Client: The target is the Antitoxin SocA-like Panacea domain-containing protein from Fusobacterium.

Target sequence: MFDAVQLAWFILRRCANSGTPISNLQLQKMLYFLQRANLQRENEALFFQNIRAWQFGPVVREVYYTFSVFSSLKIIPEDSDPNPVDIILEPFLLEEIDRRSTQRPWDLVDETHQKGGAWDIIFRDGLGNDKIIPLELIRNDG

Starting antibody Fv: VH: QVQLVQSGAEVKKPGASVKVSCKAFGYTFLYFSIHWVRQAPGQGLEWVGWINPKSGVTNYAQKFQGRVTMTRDTSISTAYMELSRLRSDDTAVYYCARIGPMILGFAIWGQGTMVTVSS VL: DIQMTQSPSSVSASVGDRVTIACRASESVDKDLNWYQQRPGKAPQLLIYAASVLQSGVPSRFSGSGSGTDFTLTINSLQPEDFATYYCQQSDGDKITFGGGTKLEIK

This is the structural model for those sequences.
Amino acid sequence: MFDAVQLAWFILRRCANSGTPISNLQLQKMLYFLQRANLQRENEALFFQNIRAWQFGPVVREVYYTFSVFSSLKIIPEDSDPNPVDIILEPFLLEEIDRRSTQRPWDLVDETHQKGGAWDIIFRDGLGNDKIIPLELIRNDG
Amino acid sequence: QVQLVQSGAEVKKPGASVKVSCKAFGYTFLYFSIHWVRQAPGQGLEWVGWINPKSGVTNYAQKFQGRVTMTRDTSISTAYMELSRLRSDDTAVYYCARIGPMILGFAIWGQGTMVTVSS
Amino acid sequence: DIQMTQSPSSVSASVGDRVTIACRASESVDKDLNWYQQRPGKAPQLLIYAASVLQSGVPSRFSGSGSGTDFTLTINSLQPEDFATYYCQQSDGDKITFGGGTKLEIK
Repeated sequence: MFDAVQLAWFILRRCANSGTPISNLQLQKMLYFLQRANLQRENEALFFQNIRAWQFGPVVREVYYTFSVFSSLKIIPEDSDPNPVDIILEPFLLEEIDRRSTQRPWDLVDETHQKGGAWDIIFRDGLGNDKIIPLELIRNDG
Repeated sequence: QVQLVQSGAEVKKPGASVKVSCKAFGYTFLYFSIHWVRQAPGQGLEWVGWINPKSGVTNYAQKFQGRVTMTRDTSISTAYMELSRLRSDDTAVYYCARIGPMILGFAIWGQGTMVTVSS
Repeated sequence: DIQMTQSPSSVSASVGDRVTIACRASESVDKDLNWYQQRPGKAPQLLIYAASVLQSGVPSRFSGSGSGTDFTLTINSLQPEDFATYYCQQSDGDKITFGGGTKLEIK
């Protein structure tokens, strides 16, 4: 089980090196989809931080505030930024990263907003803002 | 309460420099970039650039490259914009602005600083 | 840089009218388009973000629409406080750009 902030640096470097850098908004959706994929396939959480329901979909708060300084811009890690070389992901997770990095940011948001999905159940049109999305709901999503 | 408070009005002669400050209140300064936007009298809004307060990295609009310098002092949660080699057409109100915590637009603006450049 | 073209540059209208303001980007900005209201002598105020989402406290008579390159701001049933200048702004590129503004005046 990884630290989501370290996993975020891994994802950002992979996307930038592949020519498809992503924004903080895309990164949050990416983390959600990876967590869901790992829960569904391996029955284990990929990272230990909570996912919370925000206006534009699921968010890992610790990751959001690490990268909020970039506003809506694409994030390209610098050599001085963390390089988590000890993170090794299964091929299905790498494939998820690569596929999601080419999707439109708002399409990623729309996918997380499915009526009756994990985010929708918790967010409840804002009544559940910043509430934790339980892992069991995430596992059963989609 | 999240707030940006700017330094007072400035009157300068052509060729001089001006340094405007923007002090942040009510939030963790390192979490959000500070953008600078100006508005000449009777004209529209013009983005000048931004600074990442954590790293100090800047990004300037091409028009201002070579004349603008953005800095910050993290110990007092203050961003600065310095514009050099002033011309009369630099006369404007200069705003600092920040995105909202869950919002992609500039939800938080300073009150503005009038800079007048006249001989 | 992404150029933002706003039209009309000014519009005269009466209280109760419906007004539509257009904004066109030189290349796609997806939904990364914001609208601001500015009253004379005041800082701009965020009105709409993500093309269509109303900022907290903004009356429902305001609405935004569009994606890609073409966007509109609509004000239904104008009120006296709505006479101001309106700006669109893109945040998709690595540099921020604003539209030229639309001044909404009382007829």

Consultant: All structures and binding effects here are computed predictions, with nothing measured in a laboratory.

Client: Numbering each chain sequentially, what does VL Asp30Lys + Ala50Leu + Ser91Asn do in the first round?

Consultant: VL Asp30 and Ala50 rest against target Trp106, the alanine also meets target Phe56, and VL Ser91 makes a backbone hydrogen bond to target Ser72. The combination is predicted to weaken binding, so the start remains the parent sequence. The variant cannot be placed reliably on the target, leaving the cause open.

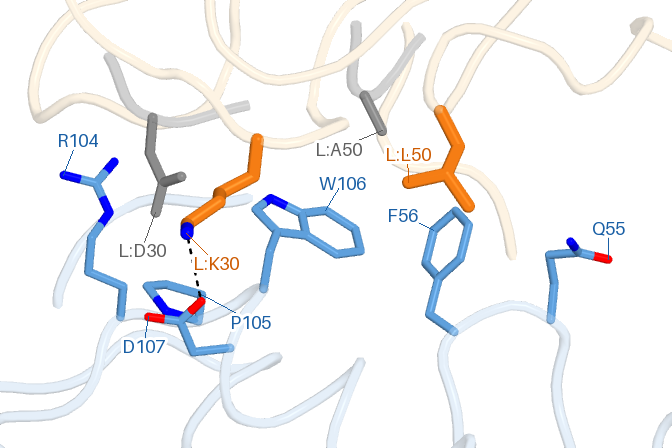
VL Ala50Leu and Asp30Lys near target Phe56 and Trp106, with old side chains gray, new ones orange and target residues blue. In every panel, a dashed line is a polar contact in that particular model; the text goes by what most predictions agree on, which may be fewer bonds.

Client: What about VH Pro101Ile?

Consultant: This CDR-H3 proline hydrogen-bonds through its backbone to target Tyr64. Predicted affinity rises, and the mutation enters the parent sequence. Isoleucine lies against target Trp54 and Tyr64. Covering these aromatic rings with a branched hydrocarbon probably outweighs the lost contact between VH Leu104 and target Trp106.

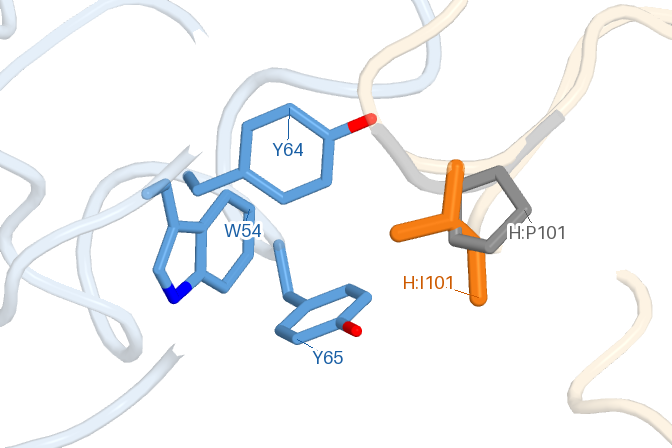
VH Pro101Ile beside target Trp54, Tyr64 and Tyr65.

Client: How does VH Gly100Glu + VL Asp32Pro fare?

Consultant: VH Gly100 grazes target Tyr64, while VL Asp32, in CDR-L1, hydrogen-bonds to target Trp106. The pair underperforms badly in silico and is dropped. No dependable pose emerges. Proline cannot reproduce the aspartate's side-chain bonding, but either mutation might also distort its loop.

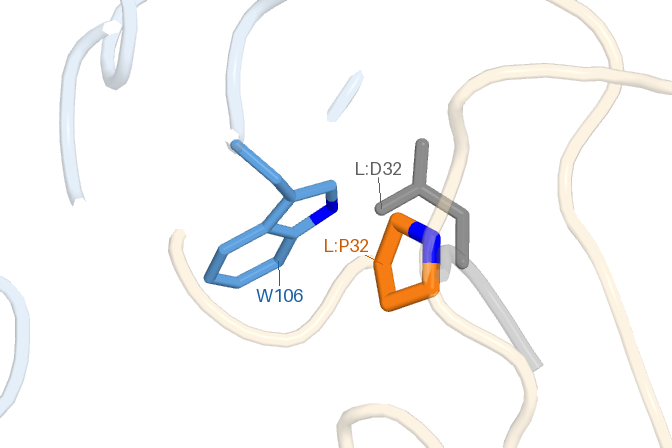
VL Asp32Pro near target Trp106, with the variant overlaid on the earlier design's pose.

Client: And VL Asp32Ile alone?

Consultant: It replaces the same hydrogen-bond partner of target Trp106. Predicted binding is far weaker, so aspartate stays. Isoleucine only brushes target Ser72, Pro105 and Trp106, and VL Ala50 leaves target Phe56, although VL Asp30 gains contact with target Arg104. The position seems to need an acceptor for the tryptophan's indole NH.

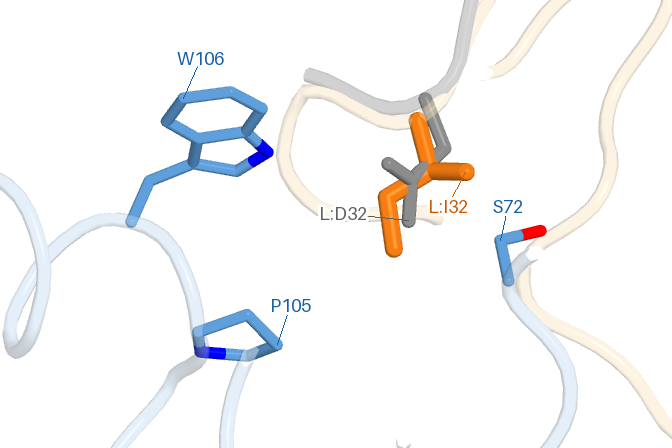
VL Asp32Ile among target Ser72, Pro105 and Trp106.

Client: What happens with VH Val57Arg?

Consultant: This CDR-H2 valine has no lasting contact with the target. Predicted affinity is essentially unchanged, and the parent sequence keeps valine. Arginine forms a salt bridge with target Glu78, and VH Leu104 regains target Trp106. The charge pair may only repay the cost of shedding water and ordering a flexible side chain.

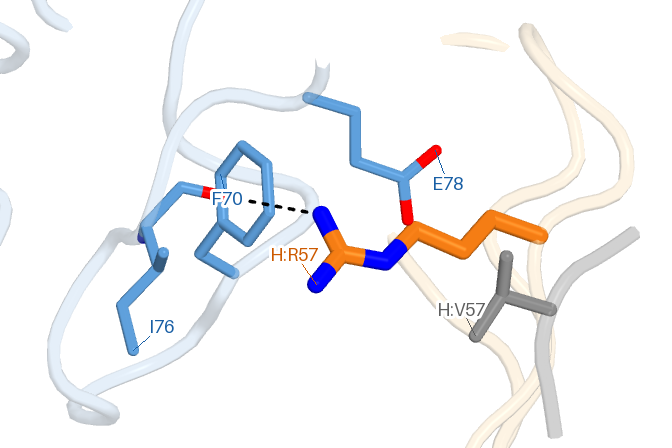
VH Val57Arg with target Phe70, Ile76 and Glu78.

Client: What does VH Tyr31Thr + VH Ser33Tyr + VL Tyr49Trp do?

Consultant: In CDR-H1, VH Tyr31 leans on target Tyr65 and makes backbone hydrogen bonds to target Ser68 and Val69, while VH Ser33 bonds to that valine's backbone. VL Tyr49, a framework residue, meets target Phe56. Predicted affinity falls sharply, and none is kept. Without a trustworthy pose, crowding by the larger rings and loss of tyrosine packing are only possibilities.

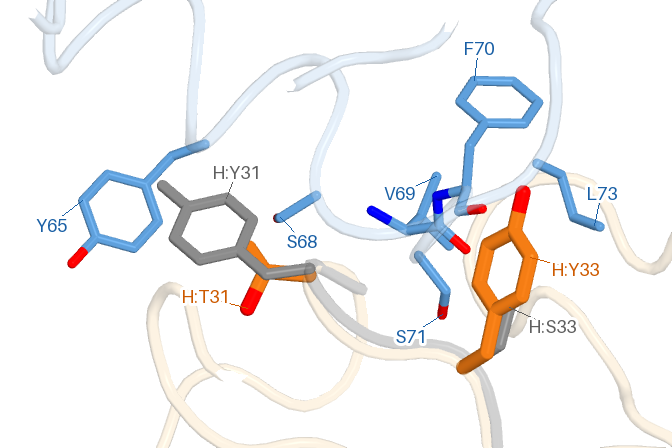
VH Ser33Tyr and Tyr31Thr overlaid on the earlier design's pose, near target Tyr65, Ser68 and Val69.

Client: How about VH Ser33Ala + Pro53Ile?

Consultant: VH Ser33 has that bond to target Val69, which VH Pro53 in CDR-H2 just skims. This pair is predicted to improve binding, and both carry forward. Alanine gives up the bond and lightly touches target Val69 and Ser71, while isoleucine still only skims the valine. These contacts do not explain the gain.

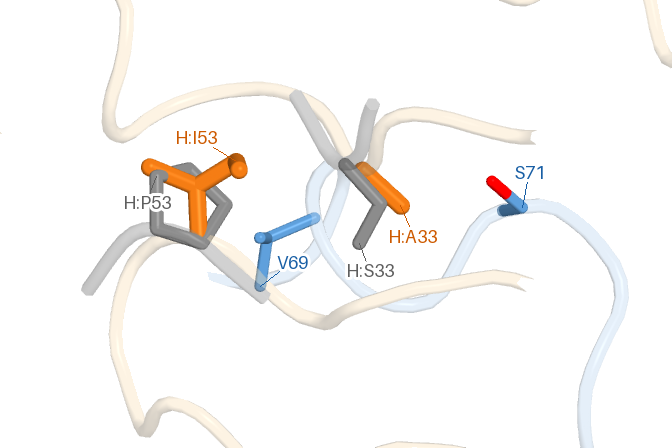
VH Ser33Ala and Pro53Ile beside target Val69 and Ser71.

Client: What comes of VL Val53Ala?

Consultant: This CDR-L2 valine sits against target Phe56. Alanine outperforms it in silico and joins the parent sequence. Its own contact is faint, but packing appears elsewhere: VH Met102 on target Phe56, VH Leu104 on target Ser71, and VL Tyr49 on target Gln55. A smaller side chain probably lets other residues settle closer.

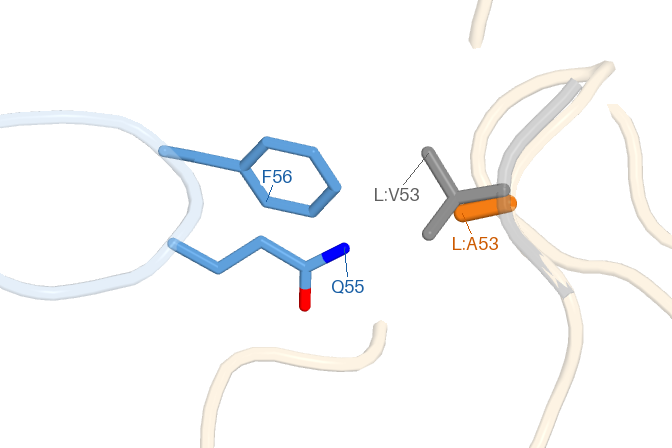
VL Val53Ala next to target Gln55 and Phe56.

Client: And VL Ala53Leu at the same position?

Consultant: The alanine scarcely reaches target Gln55 and Phe56. Leucine is predicted to impair binding severely, so alanine stays. Leucine packs against target Phe56, but VL Tyr49 loses its hydrogen bond and packing with target Gln55, and VH Leu104 leaves target Ser71. With alanine ahead of both valine and leucine, bulk here appears to cost better contacts elsewhere.

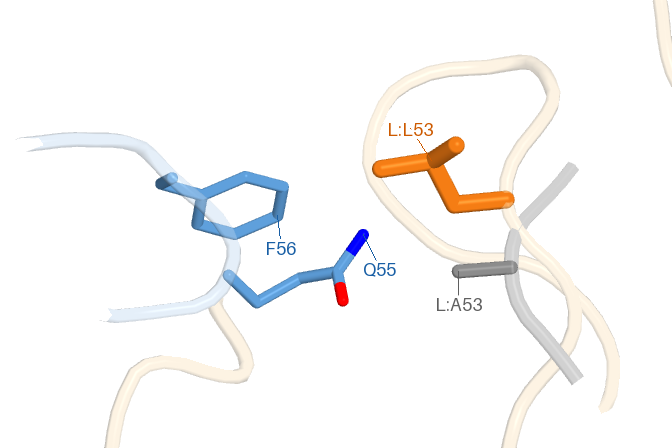
VL Ala53Leu next to target Gln55 and Phe56.

Client: What does the round with VL Lys31Arg show?

Consultant: This CDR-L1 lysine lies against target Trp106. Predicted binding is stronger, and arginine is carried forward. It preserves that packing and adds a salt bridge to target Asp110. Its broad guanidinium group likely reaches the acid while the side chain stays on the ring.

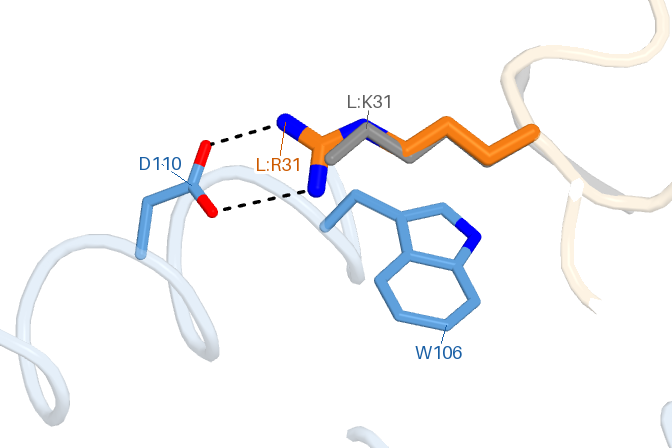
VL Lys31Arg with target Trp106 and Asp110.

Client: What about VH Met102Phe + VH Leu104Pro + VL Arg31Lys?

Consultant: VH Met102 nestles against target Trp54, Phe56 and Tyr64, with a backbone bond to the tyrosine. VH Leu104 covers target Ser71 and Ser72, and VL Arg31 holds target Trp106 and Asp110. Predicted affinity falls steeply, so the parent sequence stands.

Phenylalanine adds contacts with target Asn24, Leu25, Gln28 and Val59 but loses target Phe56. Proline only grazes target Ser72, and lysine lacks the salt bridge. These losses seem to outweigh the additions, including a bond from VH His35 to target Ser71, though no single mutation can take all the blame.

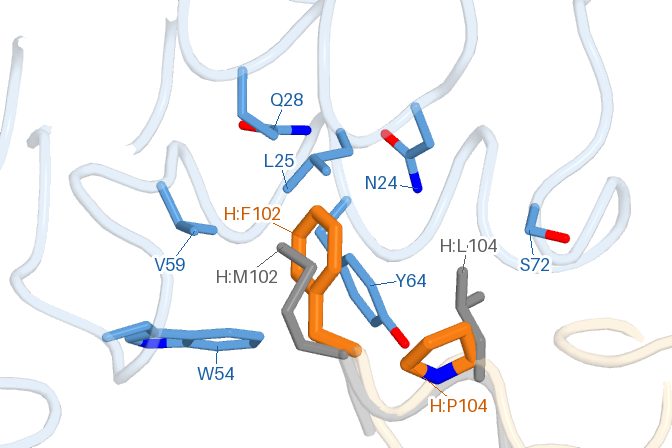
VH Met102Phe and Leu104Pro amid target Leu25, Trp54, Val59, Tyr64 and Ser72.

Client: How does VL Arg31His compare?

Consultant: The arginine spans target Trp106 and Asp110. Histidine greatly underperforms in silico and is set aside. It keeps the tryptophan contact without the salt bridge, and VH Lys54 loses a bond to the backbone of target Thr66. Histidine is probably too short and too weakly charged, while the lysine result suggests that charge alone is insufficient.

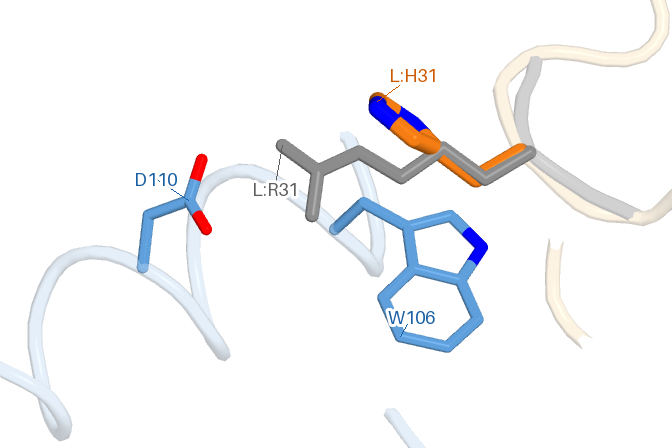
VL Arg31His with target Trp106 and Asp110.

Client: What follows from VH Phe32Ser + VL Tyr49Ala?

Consultant: VH Phe32 rests on target Ser68, and VL Tyr49 contacts target Gln55 and Phe56, hydrogen-bonding to the glutamine. The pair is predicted to weaken binding greatly and is not kept. Serine makes only glancing contact and alanine has no steady partner, while other contacts rearrange. Removing both rings likely leaves gaps, though their shares cannot be separated.

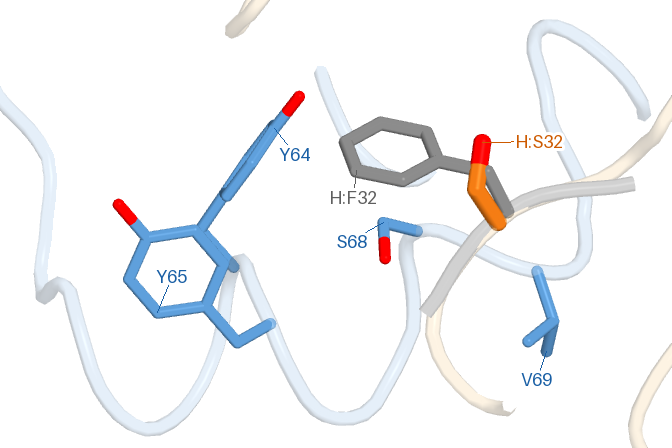
VH Phe32Ser near target Ser68 and Val69.

Client: And VH Phe32Tyr + VL Arg31Lys?

Consultant: Again the phenylalanine meets target Ser68, and the arginine target Trp106 and Asp110. Predicted binding is much weaker, leaving the parent sequence unchanged. Tyrosine keeps the serine contact, but the salt bridge disappears and VH Leu104 slips off target Ser71. The earlier comparison of lysine with arginine suggests that lysine contributes; whether the added hydroxyl also hurts is unresolved.

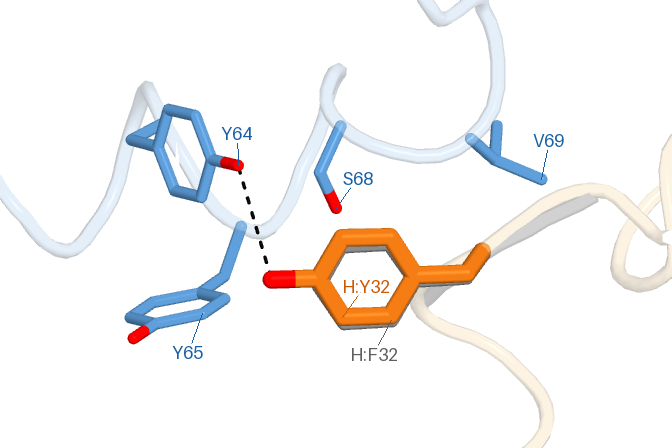
VH Phe32Tyr near target Tyr64, Tyr65 and Ser68.

Client: What does VH Trp50Gln + VH Ile53Thr + VL Ile96Tyr do?

Consultant: In CDR-H2, VH Trp50 presses against target Leu73 and VH Ile53 skims target Val69. VL Ile96, in CDR-L3, has no stable target contact. The trio is predicted to strengthen binding and is adopted.

Glutamine and VH His35 now hydrogen-bond to target Ser71, and tyrosine to target Ser72. Threonine still only skims the valine, and VH Leu104 leaves target Ser71. Polar partners plausibly suit the two serines, but the gain belongs to the set.

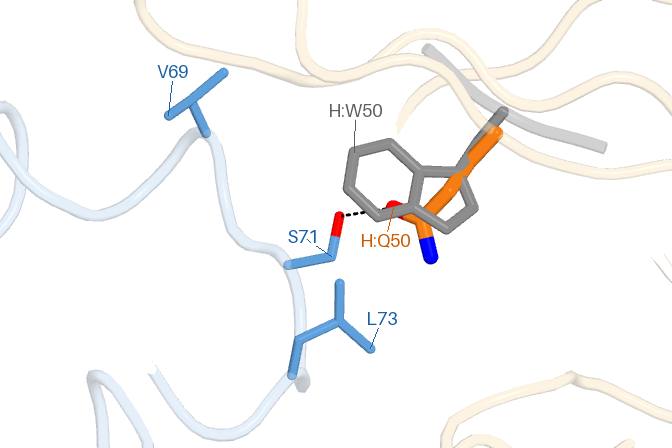
VH Trp50Gln beside target Val69, Ser71 and Leu73.

Client: How does VH Gly100Met + VL Tyr49Ile fare?

Consultant: VH Gly100 lightly touches target Tyr64, and VL Tyr49 engages target Gln55 and Phe56. Predicted affinity falls, and neither mutation is kept. Methionine adds no substantial contact, while isoleucine retains target Phe56 but loses target Gln55. That loss is a likely cause, although replacing glycine could also strain CDR-H3.

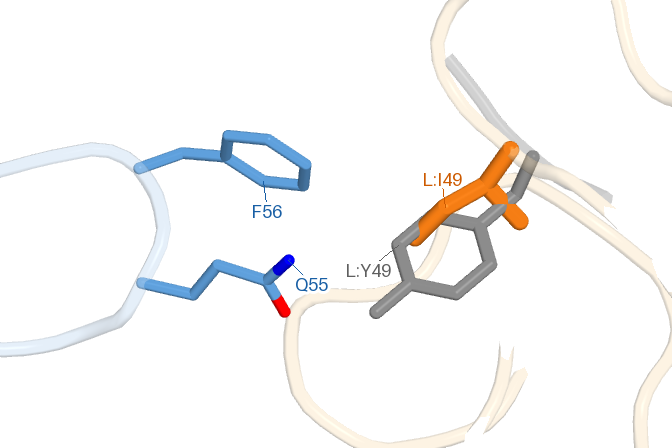
VL Tyr49Ile next to target Gln55 and Phe56.

Client: Which design ranks best overall?

Consultant: The one with VH Ser33Ala + Trp50Gln + Pro53Thr + Pro101Ile and VL Lys31Arg + Val53Ala + Ile96Tyr relative to the start. Its predicted binding is far stronger than the starting design's, and its interface is modelled with confidence.

Its sequence: VH: QVQLVQSGAEVKKPGASVKVSCKAFGYTFLYFAIHWVRQAPGQGLEWVGQINTKSGVTNYAQKFQGRVTMTRDTSISTAYMELSRLRSDDTAVYYCARIGIMILGFAIWGQGTMVTVSS VL: DIQMTQSPSSVSASVGDRVTIACRASESVDRDLNWYQQRPGKAPQLLIYAASALQSGVPSRFSGSGSGTDFTLTINSLQPEDFATYYCQQSDGDKYTFGGGTKLEIK

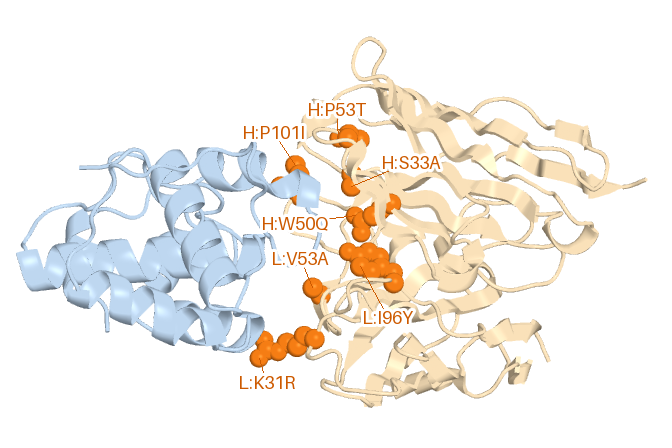
The whole final complex, with the target pale blue, the binder pale orange and side chains that differ from the start as orange spheres.

Client: So what does this target want from a binder?

Consultant: The predictions favor hydrophobic side chains, VH Ile101 and Met102, on the aromatic patch of target Trp54, Phe56 and Tyr64. Around target Trp106, they favor a hydrogen-bond acceptor, VL Asp32, and an arginine at VL 31 that also reaches target Asp110. VL Ala50 and Asp30 flank that tryptophan, the aspartate pairing with target Arg104.

At target Gln55 and Phe56, the preference is for VL Tyr49, which both packs and hydrogen-bonds, with a small neighbor at VL 53. Aromatic VH Tyr31 and Phe32 cover target Tyr65 and Ser68. Polar VH His35, VH Gln50 and VL Tyr96 bond to target Ser71 and Ser72, with VH Leu104 packed alongside. Support for these aromatic and polar choices comes only from modelled contacts and combined mutations.

The predictions argue against bulk at VL 53, a hydrophobic residue at VL 32, and lysine or histidine at VL 31. Less conclusively, they discourage removing the rings at VH 31, VH 32 or VL 49, and placing proline at VL 32 or VH 104. An added contact, even a salt bridge such as the one to target Glu78, need not raise predicted affinity.